# An antibody Fv against the helix and loops of UPF0235 protein J2S73_003547

This site on UPF0235 protein J2S73_003547, from Amorphus, offers an antibody little to grip. It is built largely from small residues such as alanine, glycine, proline and threonine, with aspartates among them. A binder has to cover the nonpolar patches while compensating any carboxylate or backbone group that it deprives of water.

Target sequence: MAARDGGGLAVRVRLTPKSGRDGVDGLKTLSDGSVVIAARVRAVPDKNAANRALEAVLAKHFALPKSAVGISSGHTARLKTVRLDGDPATLEAALADLPKL

Starting Fv: VH: DVQLQESGPSLVKPSQTLSLTCSVTGDSIRRGFWSWIRKFPGNRLEYMGFVTFRGYTYYNPSLKSRISITRDTSKNQYYLDLNSVTTEDTATYYCANTNRGYWGQGTLVTVSA VL: DIVLTQSPATLSVTPGNSVSLSCRASQSIRKYLHWYQQKSHESPRLLIKYASELESGIPSRFSGSGSGTDFTLSINSVETEDFGMYFCQQTIKSPLTFGGGTKLEIK

Folding the sequences together gives this model.
Amino acid sequence: MAARDGGGLAVRVRLTPKSGRDGVDGLKTLSDGSVVIAARVRAVPDKNAANRALEAVLAKHFALPKSAVGISSGHTARLKTVRLDGDPATLEAALADLPKL
Amino acid sequence: DVQLQESGPSLVKPSQTLSLTCSVTGDSIRRGFWSWIRKFPGNRLEYMGFVTFRGYTYYNPSLKSRISITRDTSKNQYYLDLNSVTTEDTATYYCANTNRGYWGQGTLVTVSA
Amino acid sequence: DIVLTQSPATLSVTPGNSVSLSCRASQSIRKYLHWYQQKSHESPRLLIKYASELESGIPSRFSGSGSGTDFTLSINSVETEDFGMYFCQQTIKSPLTFGGGTKLEIK
Repeated sequence: MAARDGGGLAVRVRLTPKSGRDGVDGLKTLSDGSVVIAARVRAVPDKNAANRALEAVLAKHFALPKSAVGISSGHTARLKTVRLDGDPATLEAALADLPKL
Repeated sequence: DVQLQESGPSLVKPSQTLSLTCSVTGDSIRRGFWSWIRKFPGNRLEYMGFVTFRGYTYYNPSLKSRISITRDTSKNQYYLDLNSVTTEDTATYYCANTNRGYWGQGTLVTVSA
Repeated sequence: DIVLTQSPATLSVTPGNSVSLSCRASQSIRKYLHWYQQKSHESPRLLIKYASELESGIPSRFSGSGSGTDFTLSINSVETEDFGMYFCQQTIKSPLTFGGGTKLEIK
């Protein structure tokens, strides 16, 4: 689900675009047993618009500046890896505080 | 408007446990990071730790296993317990949500025999 | 732990003049630095987030700059209500740490 990487975390995210709201839903376990953050955005599934909306949603949720959030892989996929630059202890606590779906 | 208010004893004897309550009004502790910070004589600030809504904690390693931060979401309160205090624990204690810029007014706790 | 060193320890200024307060980090904290003001018998008040972002409700005479290890809080045309203590805080890595403070006092 998450790994420390030089003063931040890399997290796996499943994005649902063209939703009725922007937000983080919680932690979801995929069929392979991996755990991902489930998030949704109103933005259409145009990959630039949906990706920018996801970065904003995650920045707000983790209380980070928008520049501290970046998609590192999966730009065209619904399952993405996102880097969060910030205090690992605070970010890990925020992840642990998410509801399990 | 959000208010944080510390309460507890102003005098604690060495070796005892210092226990403080933070009462939060105007916002729910069901979101964010609810912290304790202390200011020593001489104006040095120390971040002690935080608790989250679901009870996850972070503690400053300098406090080792002496510190416990807990919460009661039904009372909208969170708590500090600091065990085995010495005179070096004399400080003004603040409850805070620093991400949102909220601080209590502070309460001076003196540790003295 | 990341050490923040503030200088000078005390800064005397005549109201109307401008000042700069320094905060230096022991390692890069990028832009993850906040500035607080604390007046006598008051709680700390957040002024600046992330080195340069002015907090809502804070007068525009306050500004922040810097990144990496060297940071500056600037106050243009100091007013009498600005006297008090100023602290920097890093927010990049727990334990979160504060500088030792700069006392701004009337000359």

Every structure and every effect on binding described here comes from computation, not experiment. Binder residues are marked heavy or light and are numbered sequentially along each chain, not by an antibody numbering scheme.

In the starting model, heavy Phe33, Phe50 and Tyr58 lie against the target helix that carries Ala89, Thr90, Ala93 and Ala94. Heavy Thr52, Arg54 and Tyr56 gather around target Asp97, further along that helix. The light chain meets the target's loops at Ala63, Pro65, Asp85 and Asp87.

## Side chains facing the helix and loops

The first mutant changes heavy Phe33 to Leu, light Arg30 to Glu, light Tyr50 to Ser and light Leu96 to Trp, and is predicted to bind far more weakly than the starting design. Originally, heavy Phe33 rests on target Thr90 and Ala94, light Arg30 forms a salt bridge with target Asp85, light Tyr50 meets target Ala63 and Pro65, and light Leu96 grazes target Asp87. The mutant cannot be placed reliably, so its contacts are unknown. Repulsion between the new glutamate and target Asp85 is one plausible cause, and the loss of aromatic surface is another.

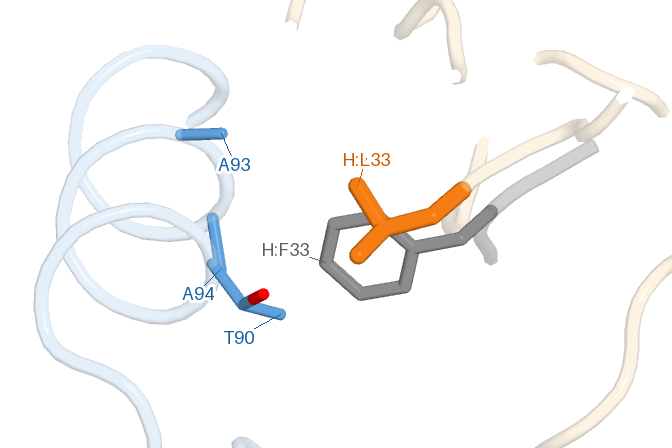
Heavy Phe33 to Leu beside target Thr90, Ala93 and Ala94, with the old side chain in gray, the new one in orange and the target's residues in blue. These views use one predicted model apiece and draw its polar contacts as dashes; a bond that most other predictions lack is treated as absent in the text.

Combining heavy Arg54 to Ile, heavy Tyr58 to Phe, light Tyr32 to Arg and light Ser94 to Asn gives a mutant that greatly underperforms the start in silico. In the starting design, heavy Arg54 hydrogen-bonds to target Asp97, light Tyr32 to the backbone of target Asp85, and light Ser94 to target Asp87, while heavy Tyr58 covers target Ala89. No dependable pose emerges. Disturbing polar contacts on both chains may be costly, but no single substitution can be blamed.

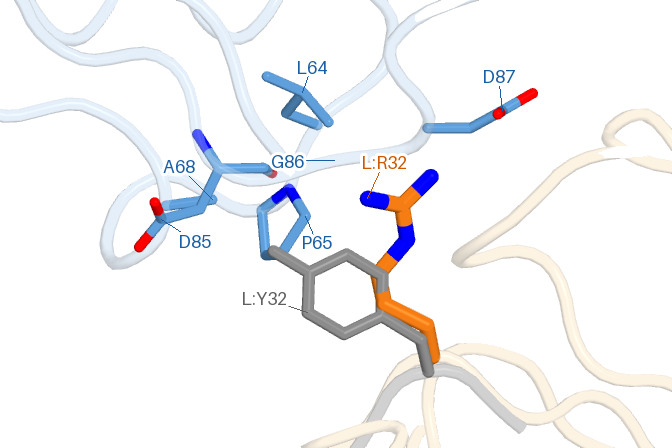
Light Tyr32 to Arg, overlaid on the earlier design's pose, with target Leu64, Pro65, Ala68 and Asp85 through Asp87.

With heavy Phe50 to Tyr alone, the Fv is predicted to bind far worse. The phenylalanine sits against target Thr90 and Ala93, and the tyrosine mutant has no trustworthy placement. Since the only addition is a hydroxyl, the likely inference is that this spot lacks either the room or a hydrogen-bond partner for it.

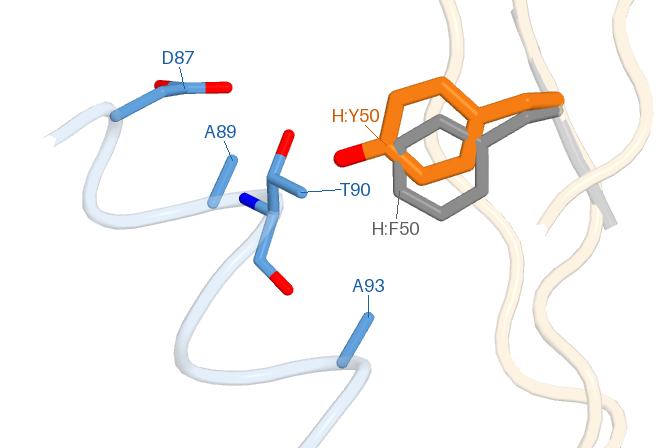
Heavy Phe50 to Tyr, overlaid on the earlier pose, with target Asp87, Ala89, Thr90 and Ala93.

A mutant carrying only light Tyr50 to Asn is predicted to bind much more weakly. Tyrosine does two jobs here, hydrogen-bonding to the backbone of target Ala63 and lying against target Pro65. The new complex is too uncertain to read, but asparagine is probably too short to do both, and it has no ring to set against the proline.

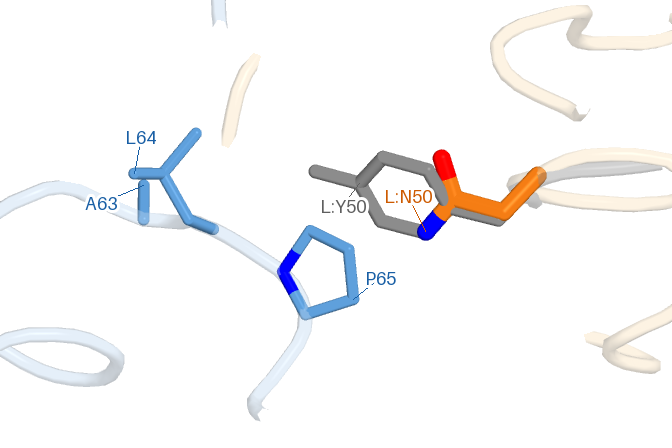
Light Tyr50 to Asn, overlaid on the earlier pose, with target Ala63, Leu64 and Pro65.

Light Ser94 to Arg, also on its own, underperforms in silico by a wide margin. The serine hydrogen-bonds to target Asp87 through both its backbone and its side chain. Arginine might seem a natural partner for an aspartate, yet the mutant finds no convincing pose. This suggests that the close fit of a small hydroxyl matters more here than an opposite charge.

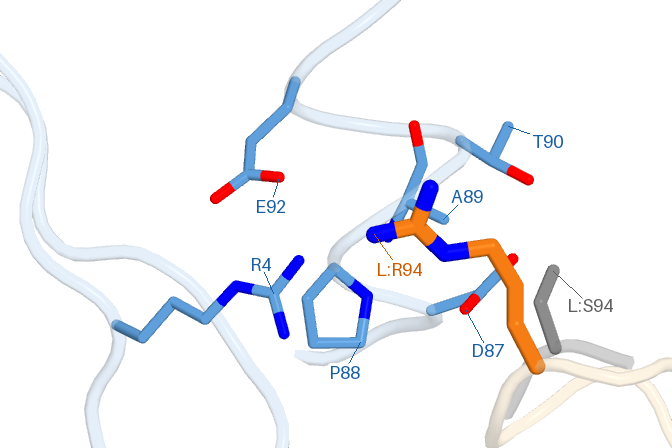
Light Ser94 to Arg, overlaid on the earlier pose, with target Arg4, Asp87 through Thr90, and Glu92.

The next mutant joins heavy Phe53 to Tyr, heavy Arg54 to His, light Tyr50 to Thr and light Ser94 to His. It is predicted to bind much worse than the start. Heavy Phe53 only brushes target Asp97, whereas heavy Arg54 hydrogen-bonds to that residue and leans on target Pro99. The new contacts cannot be established. Both light positions have already proved sensitive when changed alone, so they could account for the loss without the heavy substitutions.

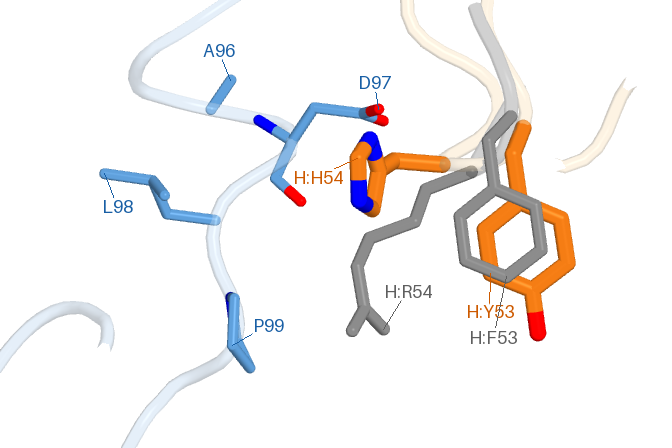
Heavy Arg54 to His and heavy Phe53 to Tyr, overlaid on the earlier pose, with target Ala96 through Pro99.

Heavy Phe33 to Tyr, heavy Arg54 to Tyr, light Arg30 to Asn and light Lys31 to Met together yield a mutant predicted to bind more weakly. Light Lys31 has no lasting target contact to lose, but a neutral residue at light 30 cannot keep the salt bridge to target Asp85. The heavy substitutions alter side chains that meet target Thr90, Ala94 and Asp97. Without a reliable pose, these remain candidate explanations.

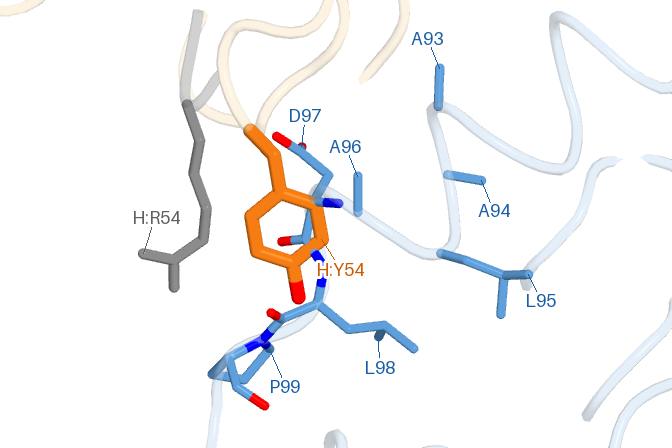
Heavy Arg54 to Tyr, overlaid on the earlier pose, with target Ala93 through Pro99.

Pairing heavy Phe33 to Trp with heavy Tyr58 to Gly, the next mutant is predicted to bind far worse. Both original rings lie on the target helix, heavy Phe33 at Thr90 and Ala94 and heavy Tyr58 at Ala89. Tryptophan may crowd the first patch while glycine uncovers the second, though the mutant's placement is too doubtful to confirm either. The starting Fv remains the best design so far.

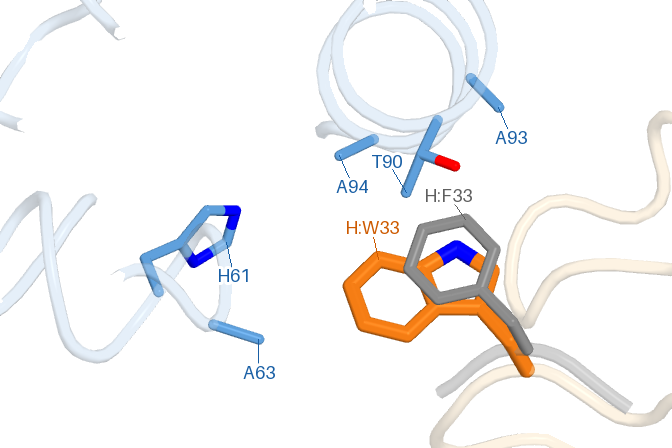
Heavy Phe33 to Trp, overlaid on the earlier pose, with target His61, Ala63, Thr90, Ala93 and Ala94.

## Light CDR1 and target Asp85

With light Lys31 to Gly alone, the Fv is predicted to bind better, and this mutant becomes the best design so far. Neither residue keeps a steady contact with the target, so the contacts do not explain the gain. An indirect effect on the shape of the loop is possible.

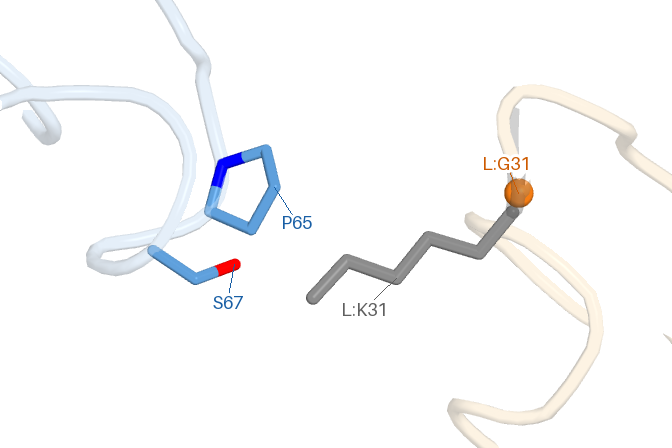
Light Lys31 to Gly, with target Pro65 and Ser67.

Adding heavy Phe53 to Ala and light Tyr32 to Phe gives a mutant predicted to bind more tightly still, and both substitutions are carried forward. Heavy 53 only skims target Asp97 before and after. Light Phe32 gives up the tyrosine's hydrogen bond to the backbone of target Asp85 but stays against target Asp85 and Gly86, which suggests that the ring matters more than the hydroxyl. Elsewhere, heavy Phe50 gains packing against target Thr90 and light Arg30 against target Asp85, while heavy Arg54 loses touch with target Pro99. Neither substitution can be credited alone.

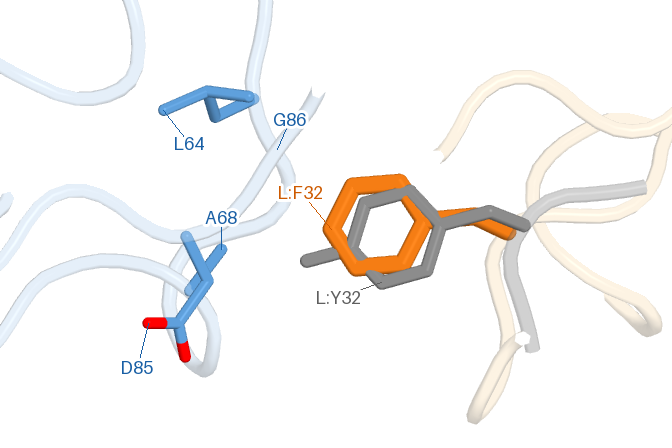
Light Tyr32 to Phe, with target Leu64, Ala68, Asp85 and Gly86.

A mutant with heavy Asn99 to Met and light Phe32 to Asn underperforms the best design so far in silico. The methionine reaches target Ala63 and Thr90, where heavy Asn99 only grazes the alanine. Light Asn32, however, retains just a faint contact with target Asp85. Light Arg30 stops packing against that aspartate and gains a hydrogen bond to the backbone of target Gly7. Light Ile92 gains contact with target Gly86 but loses its backbone hydrogen bond to target Asp87. The losses along this target loop appear to outweigh the new contacts.

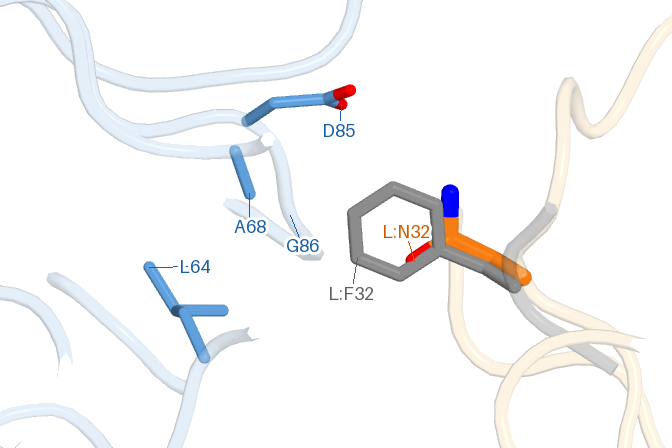
Light Phe32 to Asn, with target Leu64, Ala68, Asp85 and Gly86.

## Heavy CDR2 and target Asp97

Heavy Thr52 to Ser leaves predicted binding about the same, and the mutant is not kept. Serine preserves the hydrogen bond to target Asp97 but, lacking threonine's methyl group, no longer packs against it. The backbone of heavy Ala53 gains a hydrogen bond to the same aspartate, so loss and gain may cancel.

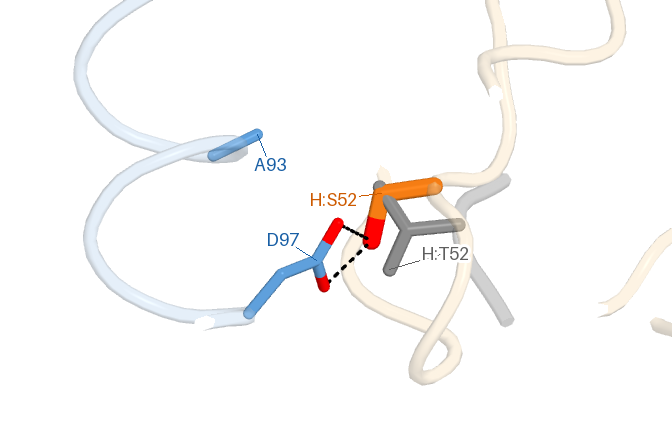
Heavy Thr52 to Ser, with target Ala93 and Asp97.

When heavy Thr52 to Ser comes with heavy Tyr56 to Val, heavy Asn99 to Gln and light Arg30 to Lys, the mutant outperforms the best design so far in silico and takes its place. Heavy Ser52 and the backbone of heavy Ala53 again hydrogen-bond to target Asp97. Heavy Val56 sits on target Ala93, a good nonpolar match, whereas the tyrosine lies on target Ala96 and Asp97. Heavy Gln99 lightly touches target Thr90 as well as Ala63.

Like the arginine, light Lys30 forms a salt bridge with target Asp85 while lying near the positive charge of target Arg83. Light Phe32 extends its contacts to target Leu64 and Ala68. Since the serine alone is neutral, the gain probably involves the other substitutions, but their shares cannot be separated.

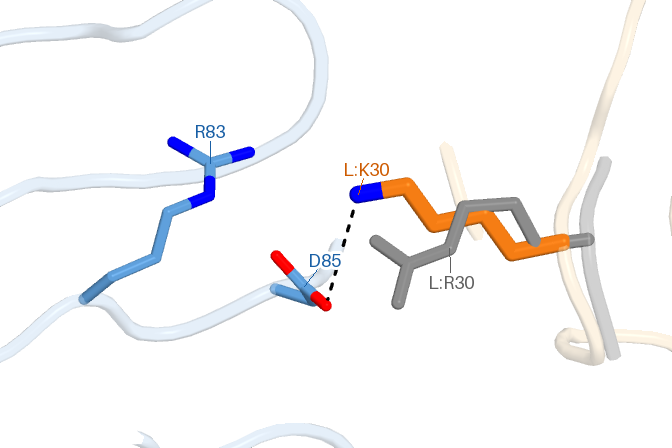
Light Arg30 to Lys, with target Arg83 and Asp85.

## The rim and the loop contacts

Predicted binding is essentially unchanged by heavy Arg30 to Thr together with light Thr91 to Ser, and neither is retained. Heavy 30 has no persistent target contact in either form, and light 91 stays in marginal contact with target Asp87. Both positions seem peripheral to the interface.

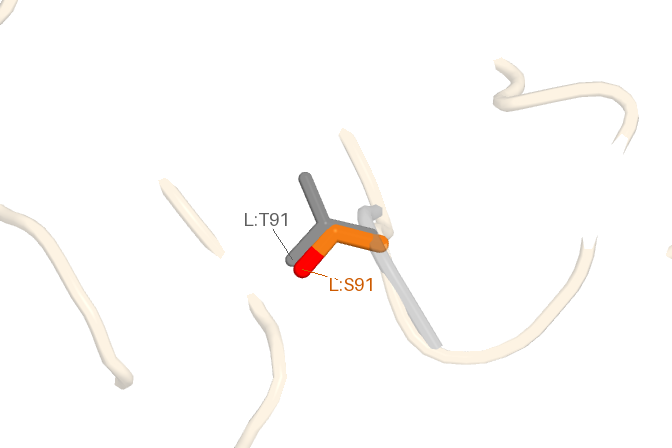
Light Thr91 to Ser, with no target residue close enough to be drawn.

Heavy Arg100 to Lys performs on a par with the best design so far in silico and is not carried forward. The substitution conserves the charge, and neither side chain engages the target consistently, which fits the lack of effect.

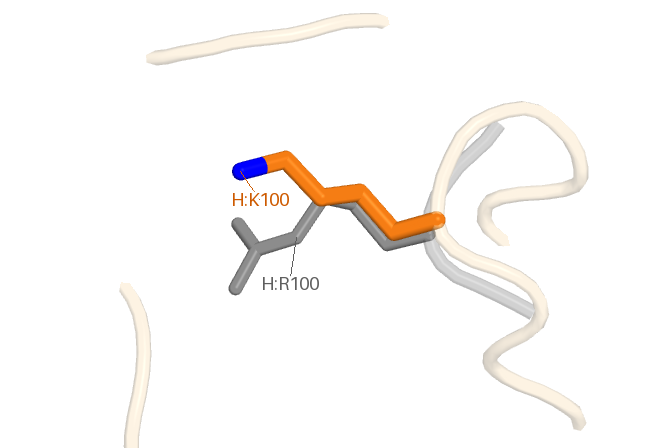
Heavy Arg100 to Lys, with no target residue near enough to be shown.

A mutant combining heavy Ala53 to Ile, heavy Gly55 to Ala, light Tyr50 to Trp and light Ser94 to Arg is predicted to bind far more weakly. Beforehand, the backbone of heavy Ala53 hydrogen-bonds to target Asp97, which heavy Gly55 just brushes. Light Tyr50 holds target Ala63 and Pro65, and light Ser94 holds target Asp87. No credible pose shows what becomes of these contacts. Light Arg94 is a likely contributor, given its earlier result alone, though the added bulk at the other positions may also hurt.

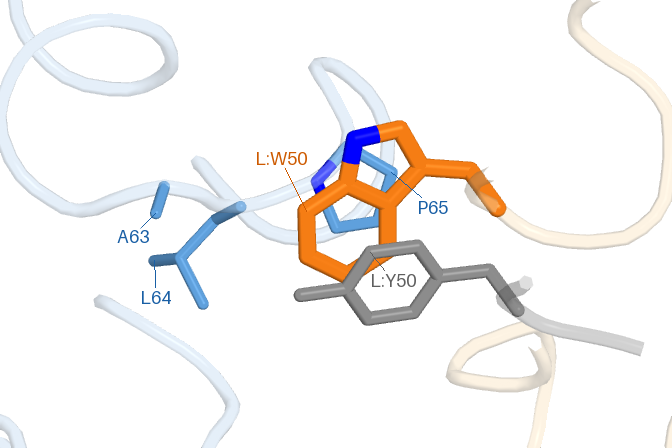
Light Tyr50 to Trp, with target Ala63, Leu64 and Pro65.

## The interface as a whole

Best design overall: VH: DVQLQESGPSLVKPSQTLSLTCSVTGDSIRRGFWSWIRKFPGNRLEYMGFVSARGVTYYNPSLKSRISITRDTSKNQYYLDLNSVTTEDTATYYCANTQRGYWGQGTLVTVSA VL: DIVLTQSPATLSVTPGNSVSLSCRASQSIKGFLHWYQQKSHESPRLLIKYASELESGIPSRFSGSGSGTDFTLSINSVETEDFGMYFCQQTIKSPLTFGGGTKLEIK

Its heavy chain carries Thr52 to Ser, Phe53 to Ala, Tyr56 to Val and Asn99 to Gln, and its light chain carries Arg30 to Lys, Lys31 to Gly and Tyr32 to Phe. It is predicted to bind far better than the starting Fv, and its interface is modelled with confidence.

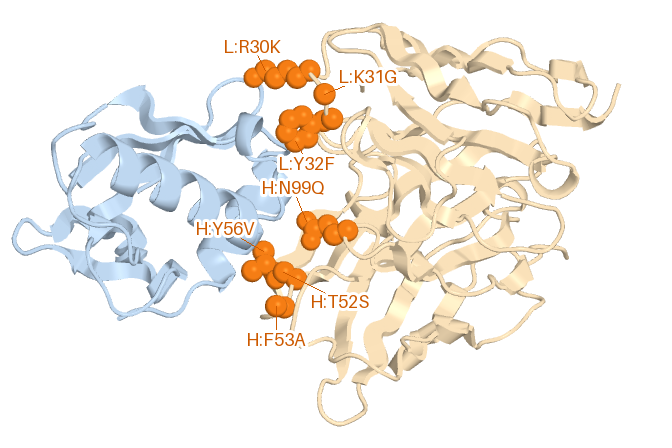
The whole final complex, with the target in pale blue, the binder in pale orange and the side chains that differ from the start as orange spheres.

On the target helix, the predictions favor nonpolar cover for Ala89, Thr90, Ala93 and Ala94, supplied by heavy Phe33, Phe50, Val56 and Tyr58. At target Asp97, they favor a small hydroxyl side chain at heavy 52, either serine or threonine, supported by backbone hydrogen bonds from heavy Ala53 and Arg54.

On the target loops, they favor a positive side chain at light 30 for target Asp85, glycine at light 31, a phenyl ring at light 32, and tyrosine at light 50 for target Ala63 and Pro65. Target Asp87 is best served by light Ser94 and the backbone of light Ile92.

The substitutions that the predictions most clearly disfavor are tyrosine at heavy 50, asparagine at light 50 and arginine at light 94, each tested alone. Replacing heavy Phe33 or Arg54, removing the positive charge at light 30 and losing the ring at light 32 also look risky, although that evidence comes only from combined substitutions.